The target is a lipocalin-like domain-containing protein from a Marinimicrobia bacterium.

Target sequence: MRVVNGNWLMVACMLIFWNCVGPEDPIDGLLDDLPAVVNTVDAFTFNLKGNNYSFEEEYTLSMKPDSNSVLTTSLIVTNWSGNDTSRIFMMNSGDTTYSWFQITGNLTYSSIDSLTADAKYYPTKLLFEGIGFSGIMQFSLFKK

Starting minibinder: GISPKKLEKIYQQMYQIMYNQYQILKIIKDNKDDDDDDDDVEELFQILQDLMQKAVQYYIKQL

Modelled complex:
């Protein structure tokens, strides 16, 4: 099994890049509670470092998926130290939640979903609900 | 041009993304030494690479 050359080279390059140009540890609080969002026709990402952060943020997605689209969803939470549940709601054009995440600790989730003609499963909005969120959160949704 | 406030916000947002990516890569590196399931790790690396590419494209357009 040779999974090594492309992926490990990319990981090594990213690690070298981070070490040469990479982010310093932030000054206390510098990155706290300041979500970074990317919202394009083919990608949505939400990155947060929370320090007991309670928030509610709704995003209308710029992507317009159809029955031929393939969606890649990921949620990664690390450095969790919260005490309450935070949630992410995926909603369709009827403002109906058809999928959601409960964040109660560190987690790694990913899925690849081929859409069908059933449009109730087409993401249109995301609602991020933080309740005393502490940790590192990265959510991404890519459309092919 | 771009205002100093908007430029500072873009830097803060990129810093947040890079910091999150670095923290996640550290977790993947530590767990890789303990596990031999390459398929799950490869999927995570693809997601991280895609995210960084999209973030760079997105924020460069705002400069």
């Amino acid at each position: 099994m040779r999974v090594v050359n492309g992926n490990w080279l990319m990981v090594a390059c990213m690690l070298i890049f981070w070490n040469c140009v990479g982010p310093e540890d932030p000054i206390d609080g510098l990155l706290d509670d300041l979500p970074a969002v990317v919202n394009t026709v083919d990608a949505f990402t939400f990155n947060l470092k929370g320090n007991n952060y309670s928030f509610e943020e709704e995003y209308t997605l710029s992507m317009k998926p159809d029955s031929n689209s393939v969606l890649t969803t990921s949620l990664i939470v690390t450095n969790w130290s919260g005490n309450d549940t935070s949630r992410i709601f995926m909603m369709n054009s009827g403002d109906t939640t058809y999928s959601w995440f409960q964040i109660t600790g560190n987690l790694t989730y990913s899925s690849i979903d081929s859409l069908t003609a059933d449009a109730k499963y087409y993401p249109t909005k995301l609602l991020f609900e933080g309740i005393g969120f502490s940790g590192i959160m990265q959510f991404s949704l890519f459309k092919k | 041009g771009i205002s100093p406030k908007k430029l500072e916000k873009i830097y803060q947002q990129m810093y947040q993304i890079m910091y999150n990516q670095y923290q996640i890569l550290k977790i993947i590196k530590d767990n890789k030494d303990d596990d031999d399931d390459d398929d799950d790790v490869e999927e995570l690396f693809q997601i991280l690479q895609d995210l960084m590419q999209k973030a760079v494209q997105y924020y460069i357009k705002q400069l």

All structures and binding effects here are model predictions, and experiments might show something different.

## Round 1: L25→V/L48→R

If you make L25→V/L48→R in the starting binder, predicted binding drops sharply. L25, on the binder's first helix, packs against target W18, while L48, on the second, only grazes target Q138. The variant has no reliable pose. Shortening a hydrophobic contact or introducing a bulky charge could each be responsible, and the starting design remains the template.

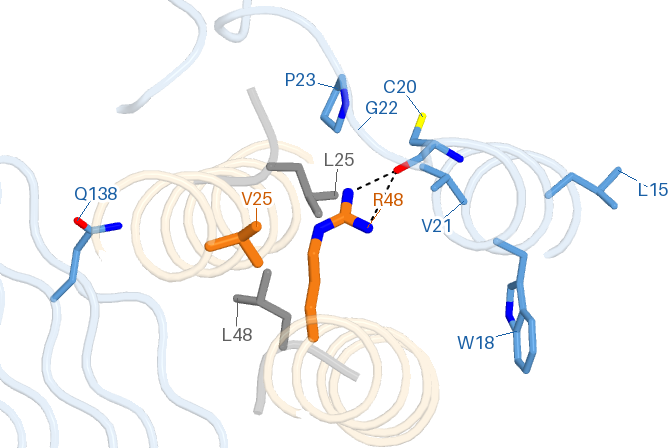
L25→V/L48→R near target W18 and Q138, with old side chains in gray, new ones in orange and target residues in blue. Throughout, dashed lines are the polar contacts of just the one model drawn; a bond that most other predictions lack is treated as absent in the text.

## Round 2: Y22→I

With Y22→I, the binder is predicted to bind more weakly than the template. The first-helix tyrosine only brushes target P23, whereas isoleucine packs against both P23 and F17. Binder I27 also gains target T78, while binder Q16 loses target N47. These contacts don't readily explain the decline, and Y22 stays.

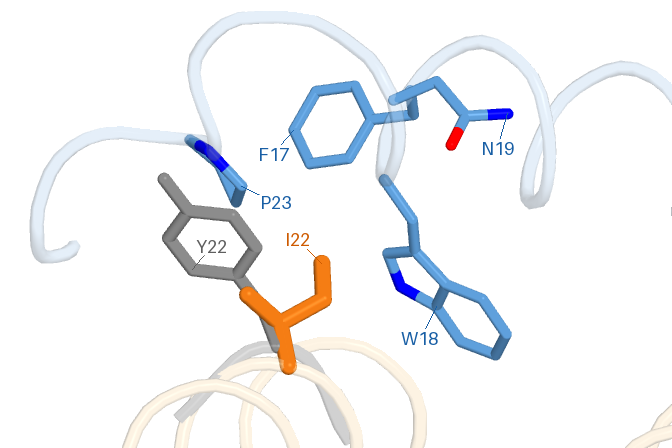
Y22→I beside target F17 and P23.

## Round 3: Q13→I

If Q13→I is applied, modelled binding falls steeply. Q13 rests against target A36 from the first helix, and with isoleucine the binder cannot be placed with confidence. Isoleucine branches at its β-carbon, close to the backbone, so it may fit here less easily than flexible glutamine.

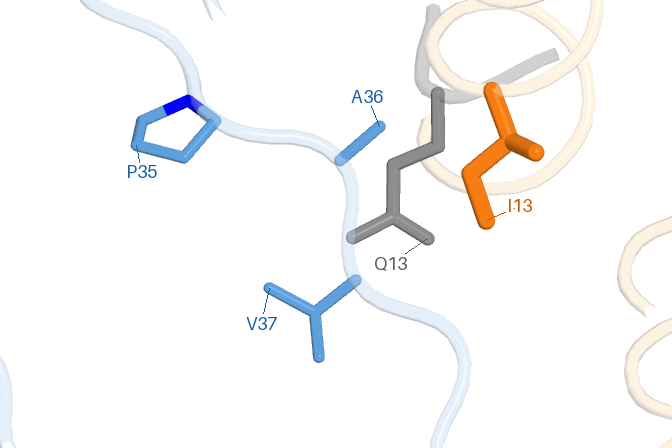
Q13→I laid onto the earlier design's pose, near target P35, A36 and V37.

## Round 4: Y15→F

Once Y15→F is introduced, the design becomes a weaker binder in the prediction. Y15 packs against P26, L30 and L31 in a target loop and hydrogen-bonds to the backbone of target E24. Phenylalanine keeps the ring but lacks the hydroxyl, and the pose becomes uncertain. That suggests the hydrogen bond helps locate the first helix, so the template keeps its tyrosine.

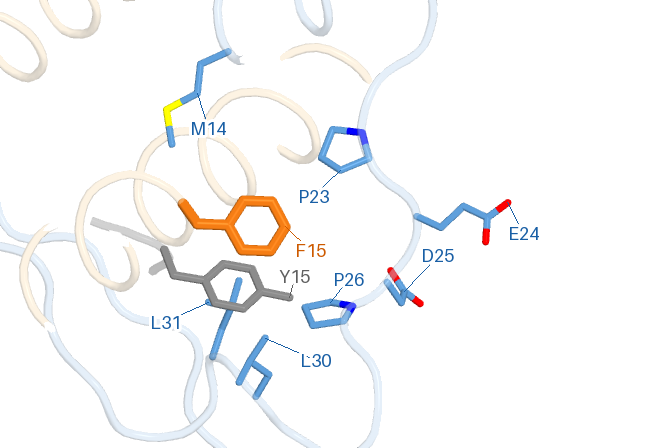
Y15→F among target E24, P26, L30 and L31.

## Round 5: L51→S

Make L51→S, and predicted binding goes up. The second-helix leucine packs against target T45 and Q138, while serine only lightly touches these and nearby S140 and F142. Elsewhere, binder E43 gains a hydrogen bond to target S110, and binder Y59 loses its packing on target V38.

This patch of target strands is largely polar, so a small hydroxyl-bearing side chain may suit it better than leucine. The variant becomes the template.

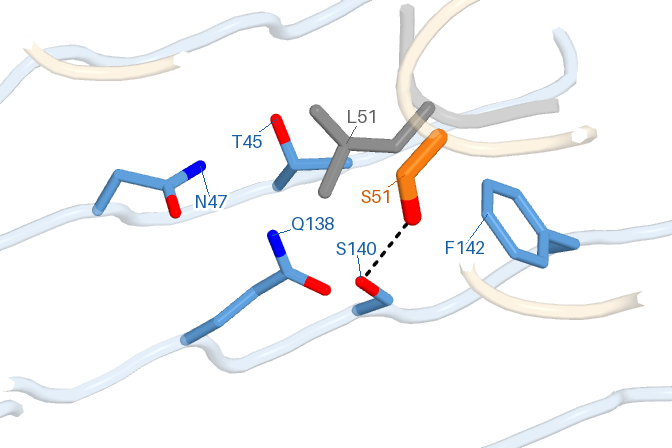
L51→S facing target T45, Q138, S140 and F142.

## Round 6: Q21→N

The Q21→N variant is predicted to bind more strongly than the template. In the template, Q21 on the first helix makes only glancing contact with target Q138, and asparagine is similarly light on Q138 and N47. However, binder S51 now hydrogen-bonds to target Q138, while binder Q16 stops packing on target N47. The shorter amide may leave room for the serine to engage, and N21 is carried forward.

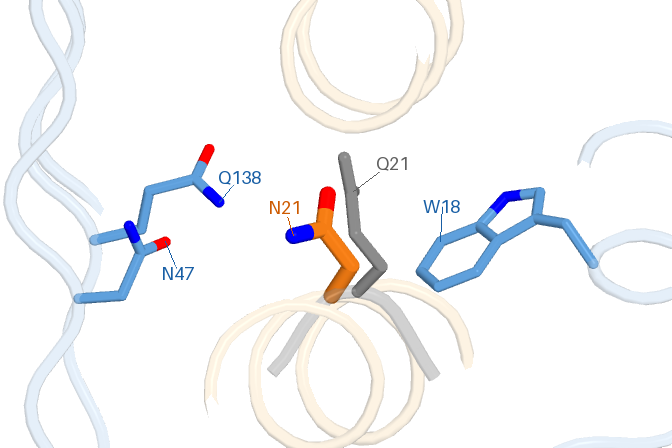
Q21→N near target N47 and Q138.

## Round 7: N20→K

If N20→K is applied, expected binding goes down a long way. N20, on the first helix, packs on target I136 and hydrogen-bonds to the backbone at target L48 and M137. Its compact amide can both donate and accept hydrogen bonds. Lysine is long, charged and only a donor, which may be why no dependable pose emerges. N20 stays.

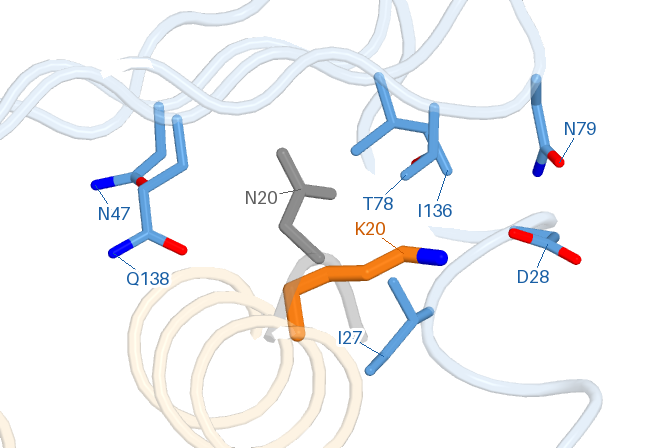
N20→K with target N47, I136 and Q138.

## Round 8: Q16→N/Y22→A

Once Q16→N/Y22→A is introduced, the design is a much weaker predicted binder. Like the glutamine, N16 packs on target L31 and A36, and it adds a hydrogen bond to the backbone of target L34. Y22 lies against target G22 and P23 in this template, but alanine reaches only P23. Binder Q12 also loses target L34, and binder I47 loses target T72.

The thinner packing may outweigh the new bond, though this pair can't show which substitution matters more. Neither is kept.

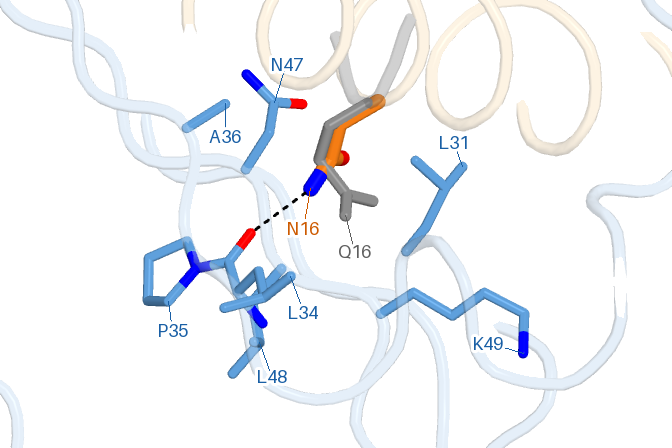
The Q16→N substitution beside target L31, L34 and A36.

## Round 9: L44→F/I60→G

If you make L44→F/I60→G, both on the second helix, computed binding rises. L44 packs only on target T108, while phenylalanine spreads across I76, T108, Y109 and S110. At position 60, glycine gives up isoleucine's contact with target M10.

A broad ring covering more of the target's strands is the more obvious source of the gain, but the substitutions are not tested separately. Both enter the template.

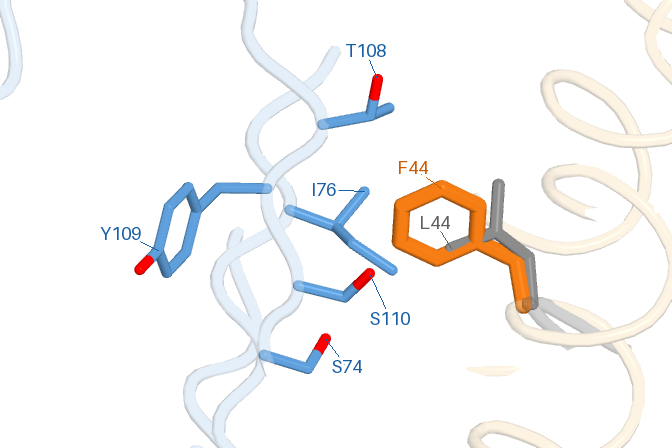
The L44→F substitution against target I76, T108, Y109 and S110.

## Round 10: Y15→D/Q16→N

With Y15→D/Q16→N, modelled binding is far weaker than the template's. Aspartate loses the tyrosine's packing and its bond to target E24, and merely brushes target G29. The binder shifts, with N16 leaving target A36 to pack on L30 and hydrogen-bond to the backbone at G29 and L31. Binder Y19 loses target P26 and L31, and binder N20 trades its bond to the target L48 backbone for one to N47.

A small, negative side chain is probably a poor match for a loop that mixes hydrophobic and acidic residues. The pair is dropped.

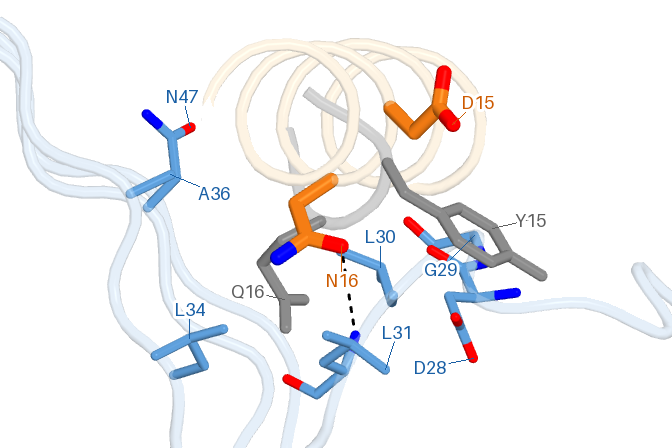
Y15→D/Q16→N near target G29, L30, L31 and A36.

## Round 11: Q16→N/I27→N

Apply Q16→N/I27→N, and predicted binding declines sharply. In the template's first helix, Q16 packs on target L31 and A36, and I27 on target T78. The variant yields no trustworthy pose, so its contacts can't tell us which asparagine is the problem. The template is unchanged.

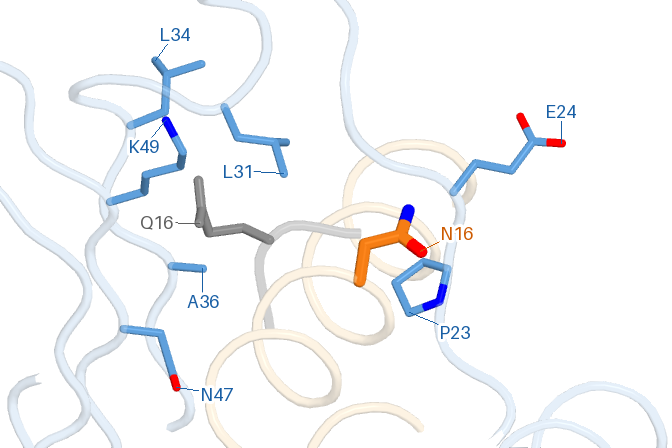
The Q16→N substitution laid onto the earlier design's pose, near target L31, L34 and A36.

## Round 12: I27→N

Once I27→N is introduced alone, the binder is again predicted to be much weaker, with no reliable pose. This substitution is therefore enough to produce a loss like the previous round's. Isoleucine offers a nonpolar surface to target T78, and polar asparagine may undermine that packing or the helix itself. I27 stays.

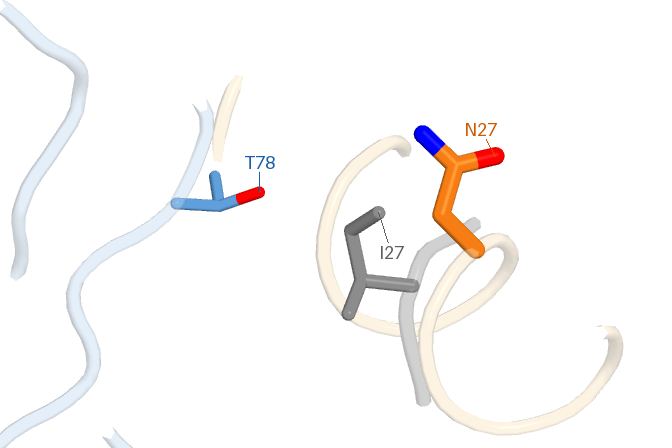
I27→N laid onto the earlier design's pose, beside target T78.

## Round 13: Q16→N

If you make only Q16→N, expected binding goes down. Asparagine keeps target A36 and hydrogen-bonds to the backbone of target L34, but lets go of L31. Binder Y19 gains a hydrogen bond to target D25 and binder I24 gains packing on target I136, yet binder N20 loses its backbone bonds to target L48 and M137.

Every variant containing N16 fares worse, suggesting that glutamine's extra length helps seat the helix, and Q16 is retained. The drop is smaller than in round 10, which implies that Y15→D adds a cost there.

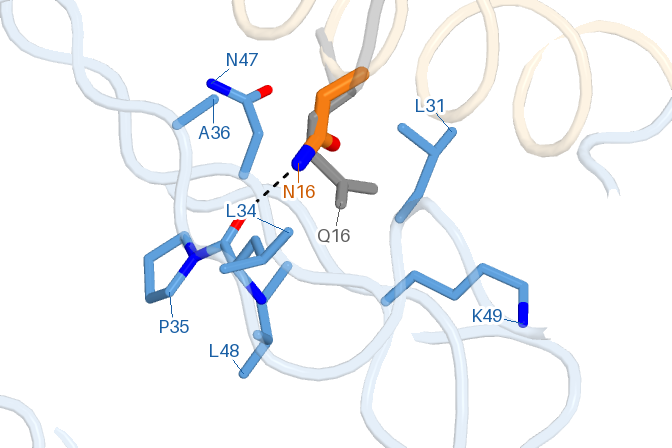
Q16→N among target L31, L34, A36 and L48.

## Round 14: Q13→V/Y58→I

The Q13→V/Y58→I variant is predicted to bind far more weakly than the template. Valine preserves position 13's contact with target A36. On the second helix, Y58 spans target V38, N39 and T40, but isoleucine reaches only T40. The pose shifts, and binder S51 loses its hydrogen bond to target Q138.

Losing the ring's coverage may matter, but valine is also β-branched, like the isoleucine of round 3, so either substitution could contribute. Neither is adopted.

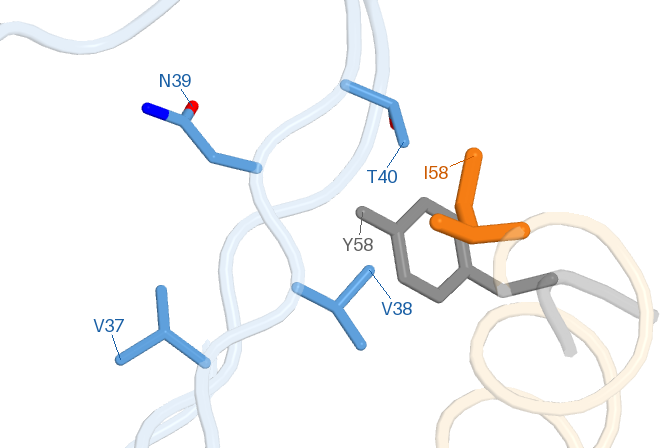
The Y58→I substitution beside target V38, N39 and T40.

## Round 15: D50→E

If D50→E is applied, modelled binding stays about flat. Both acids pack against target F142 from the second helix. Glutamate keeps the same charge and contact, so the extra length appears to make little difference. The template retains D50.

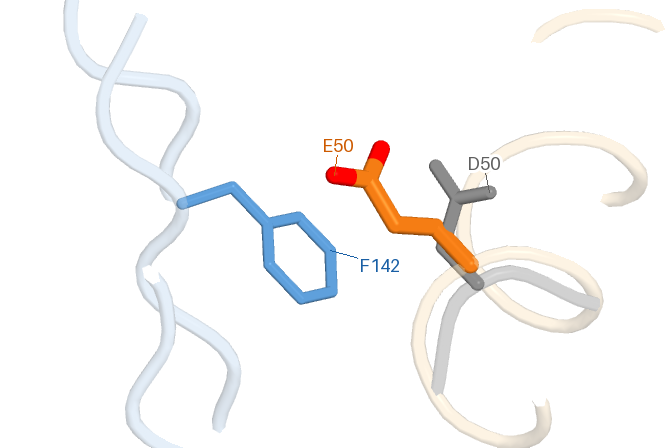
D50→E next to target F142.

## Round 16: V56→K

Once V56→K is introduced, the design becomes a far weaker binder in the model. V56, on the second helix, sits at the fringe of M10, V11 and M14 in a target helix, and lysine leaves the pose unresolved. Such light contacts hardly explain so large a loss, although a long, charged side chain may be unwelcome beside these hydrophobic residues. V56 stays.

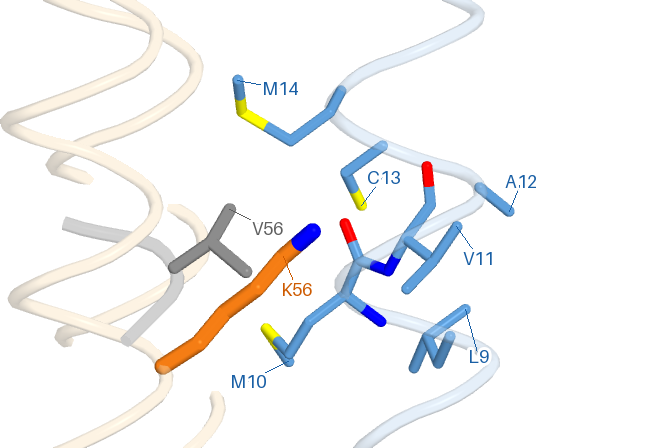
V56→K laid onto the earlier design's pose, near target M10, V11 and M14.

## Round 17: Y11→R/I28→L

Make Y11→R/I28→L, and predicted binding stays roughly where it is. Neither tyrosine nor arginine at position 11 makes a lasting target contact, and leucine at 28 loses only a faint touch on target T108. Both first-helix positions seem peripheral, and the template stays as it is.

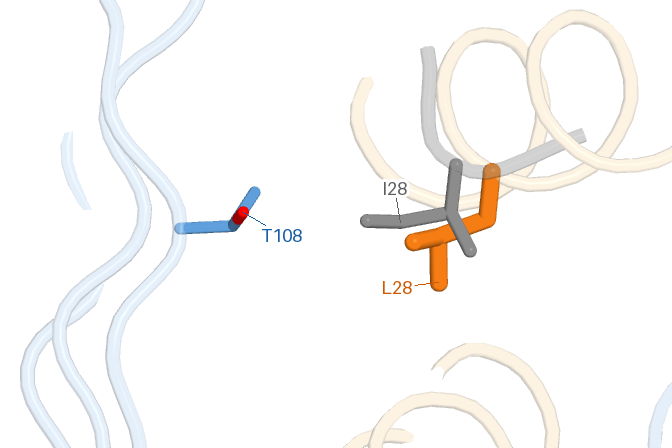
The I28→L substitution near target T108.

## Round 18: Y19→E

With Y19→E, computed binding is much weaker than the template's. Y19 packs on target P26, L31 and K49, one helical turn from binder Y15. Glutamate loses that packing and only skims target P23 as the binder moves. It might seem a natural partner for target K49, but no salt bridge appears. The site probably needs the ring's surface, and acidic target E24 and D25 may repel the new charge. Y19 is kept.

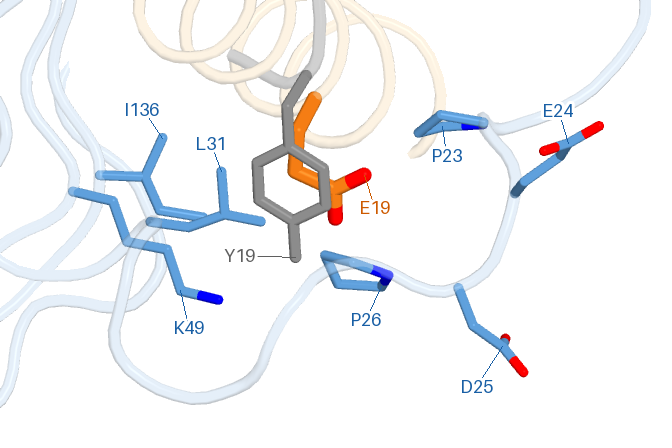
Y19→E with target P23, P26, L31 and K49.

## Round 19: N20→G/E43→M

If N20→G/E43→M is applied, predicted binding goes down. Glycine gives up the packing on target N47 and I136 and the backbone bonds to L48 and M137, leaving a slight touch on L30. Methionine packs on target S110 in place of glutamate's hydrogen bond.

The pose shifts: binder Q12 and Q16 form new contacts with target L31, and binder Y19 with G29, but binder Y15 loses its packing on the loop. Losing N20 as an anchor would fit round 7, though E43→M may share responsibility. Neither is carried forward.

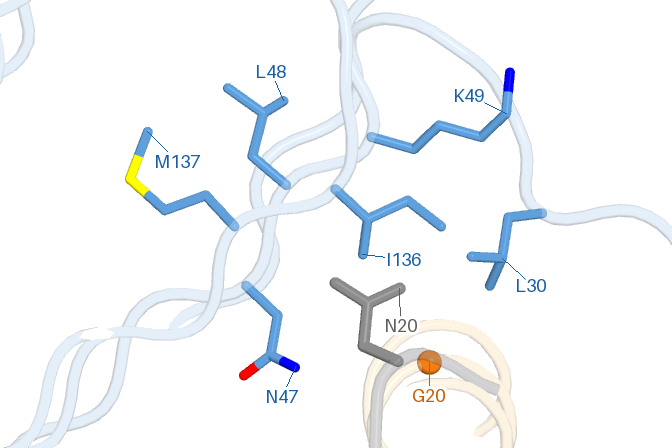
The N20→G substitution near target L30, N47, L48, I136 and M137.

## The final design

The best design is the template from round 9. It carries Q21→N/L44→F/L51→S/I60→G, has a confidently modelled interface and is predicted to bind far better than the start.

Final sequence: GISPKKLEKIYQQMYQIMYNNYQILKIIKDNKDDDDDDDDVEEFFQILQDSMQKAVQYYGKQL

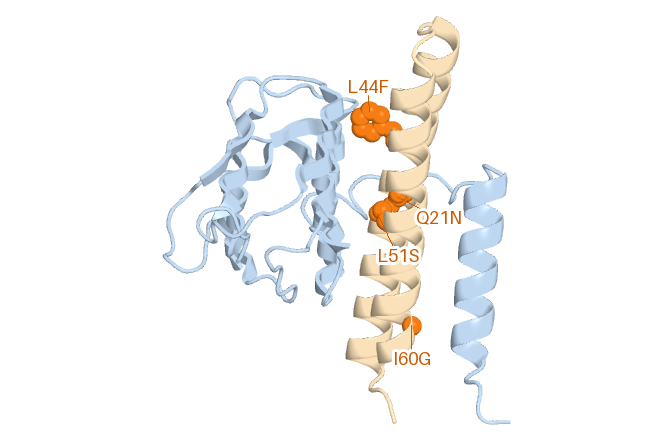
The final complex, with the target in pale blue, the binder in pale orange and side chains that differ from the start as orange spheres.

## What this target wants

On the binder's first helix, the predictions favor tyrosines at 15 and 19 against the target loop around P26 and L31, including the hydroxyl at 15. They favor glutamines at 13 and 16 by target A36, asparagine at 20 to bond with the target backbone, and nonpolar isoleucine at 27 on target T78.

Around target Q138, short polar side chains do best: binder N21 and S51 both hydrogen-bond to it in the final model. The second helix also appears to benefit from aromatic rings at 44 and 58, although both are tested only in pairs. Binder K54 forms a salt bridge with target D42, and binder Y59 bonds to the target V37 backbone, but neither is varied. Position 50 accepts either acid, and Y11→R/I28→L is tolerated.

The predictions argue against acids at 15 or 19, lysine at 20 or 56, β-branched residues at 13, isoleucine at 22, and asparagine at 16 or 27. They favor keeping the first helix seated on its existing contacts, since new ones picked up elsewhere repeatedly fail to make up for those lost.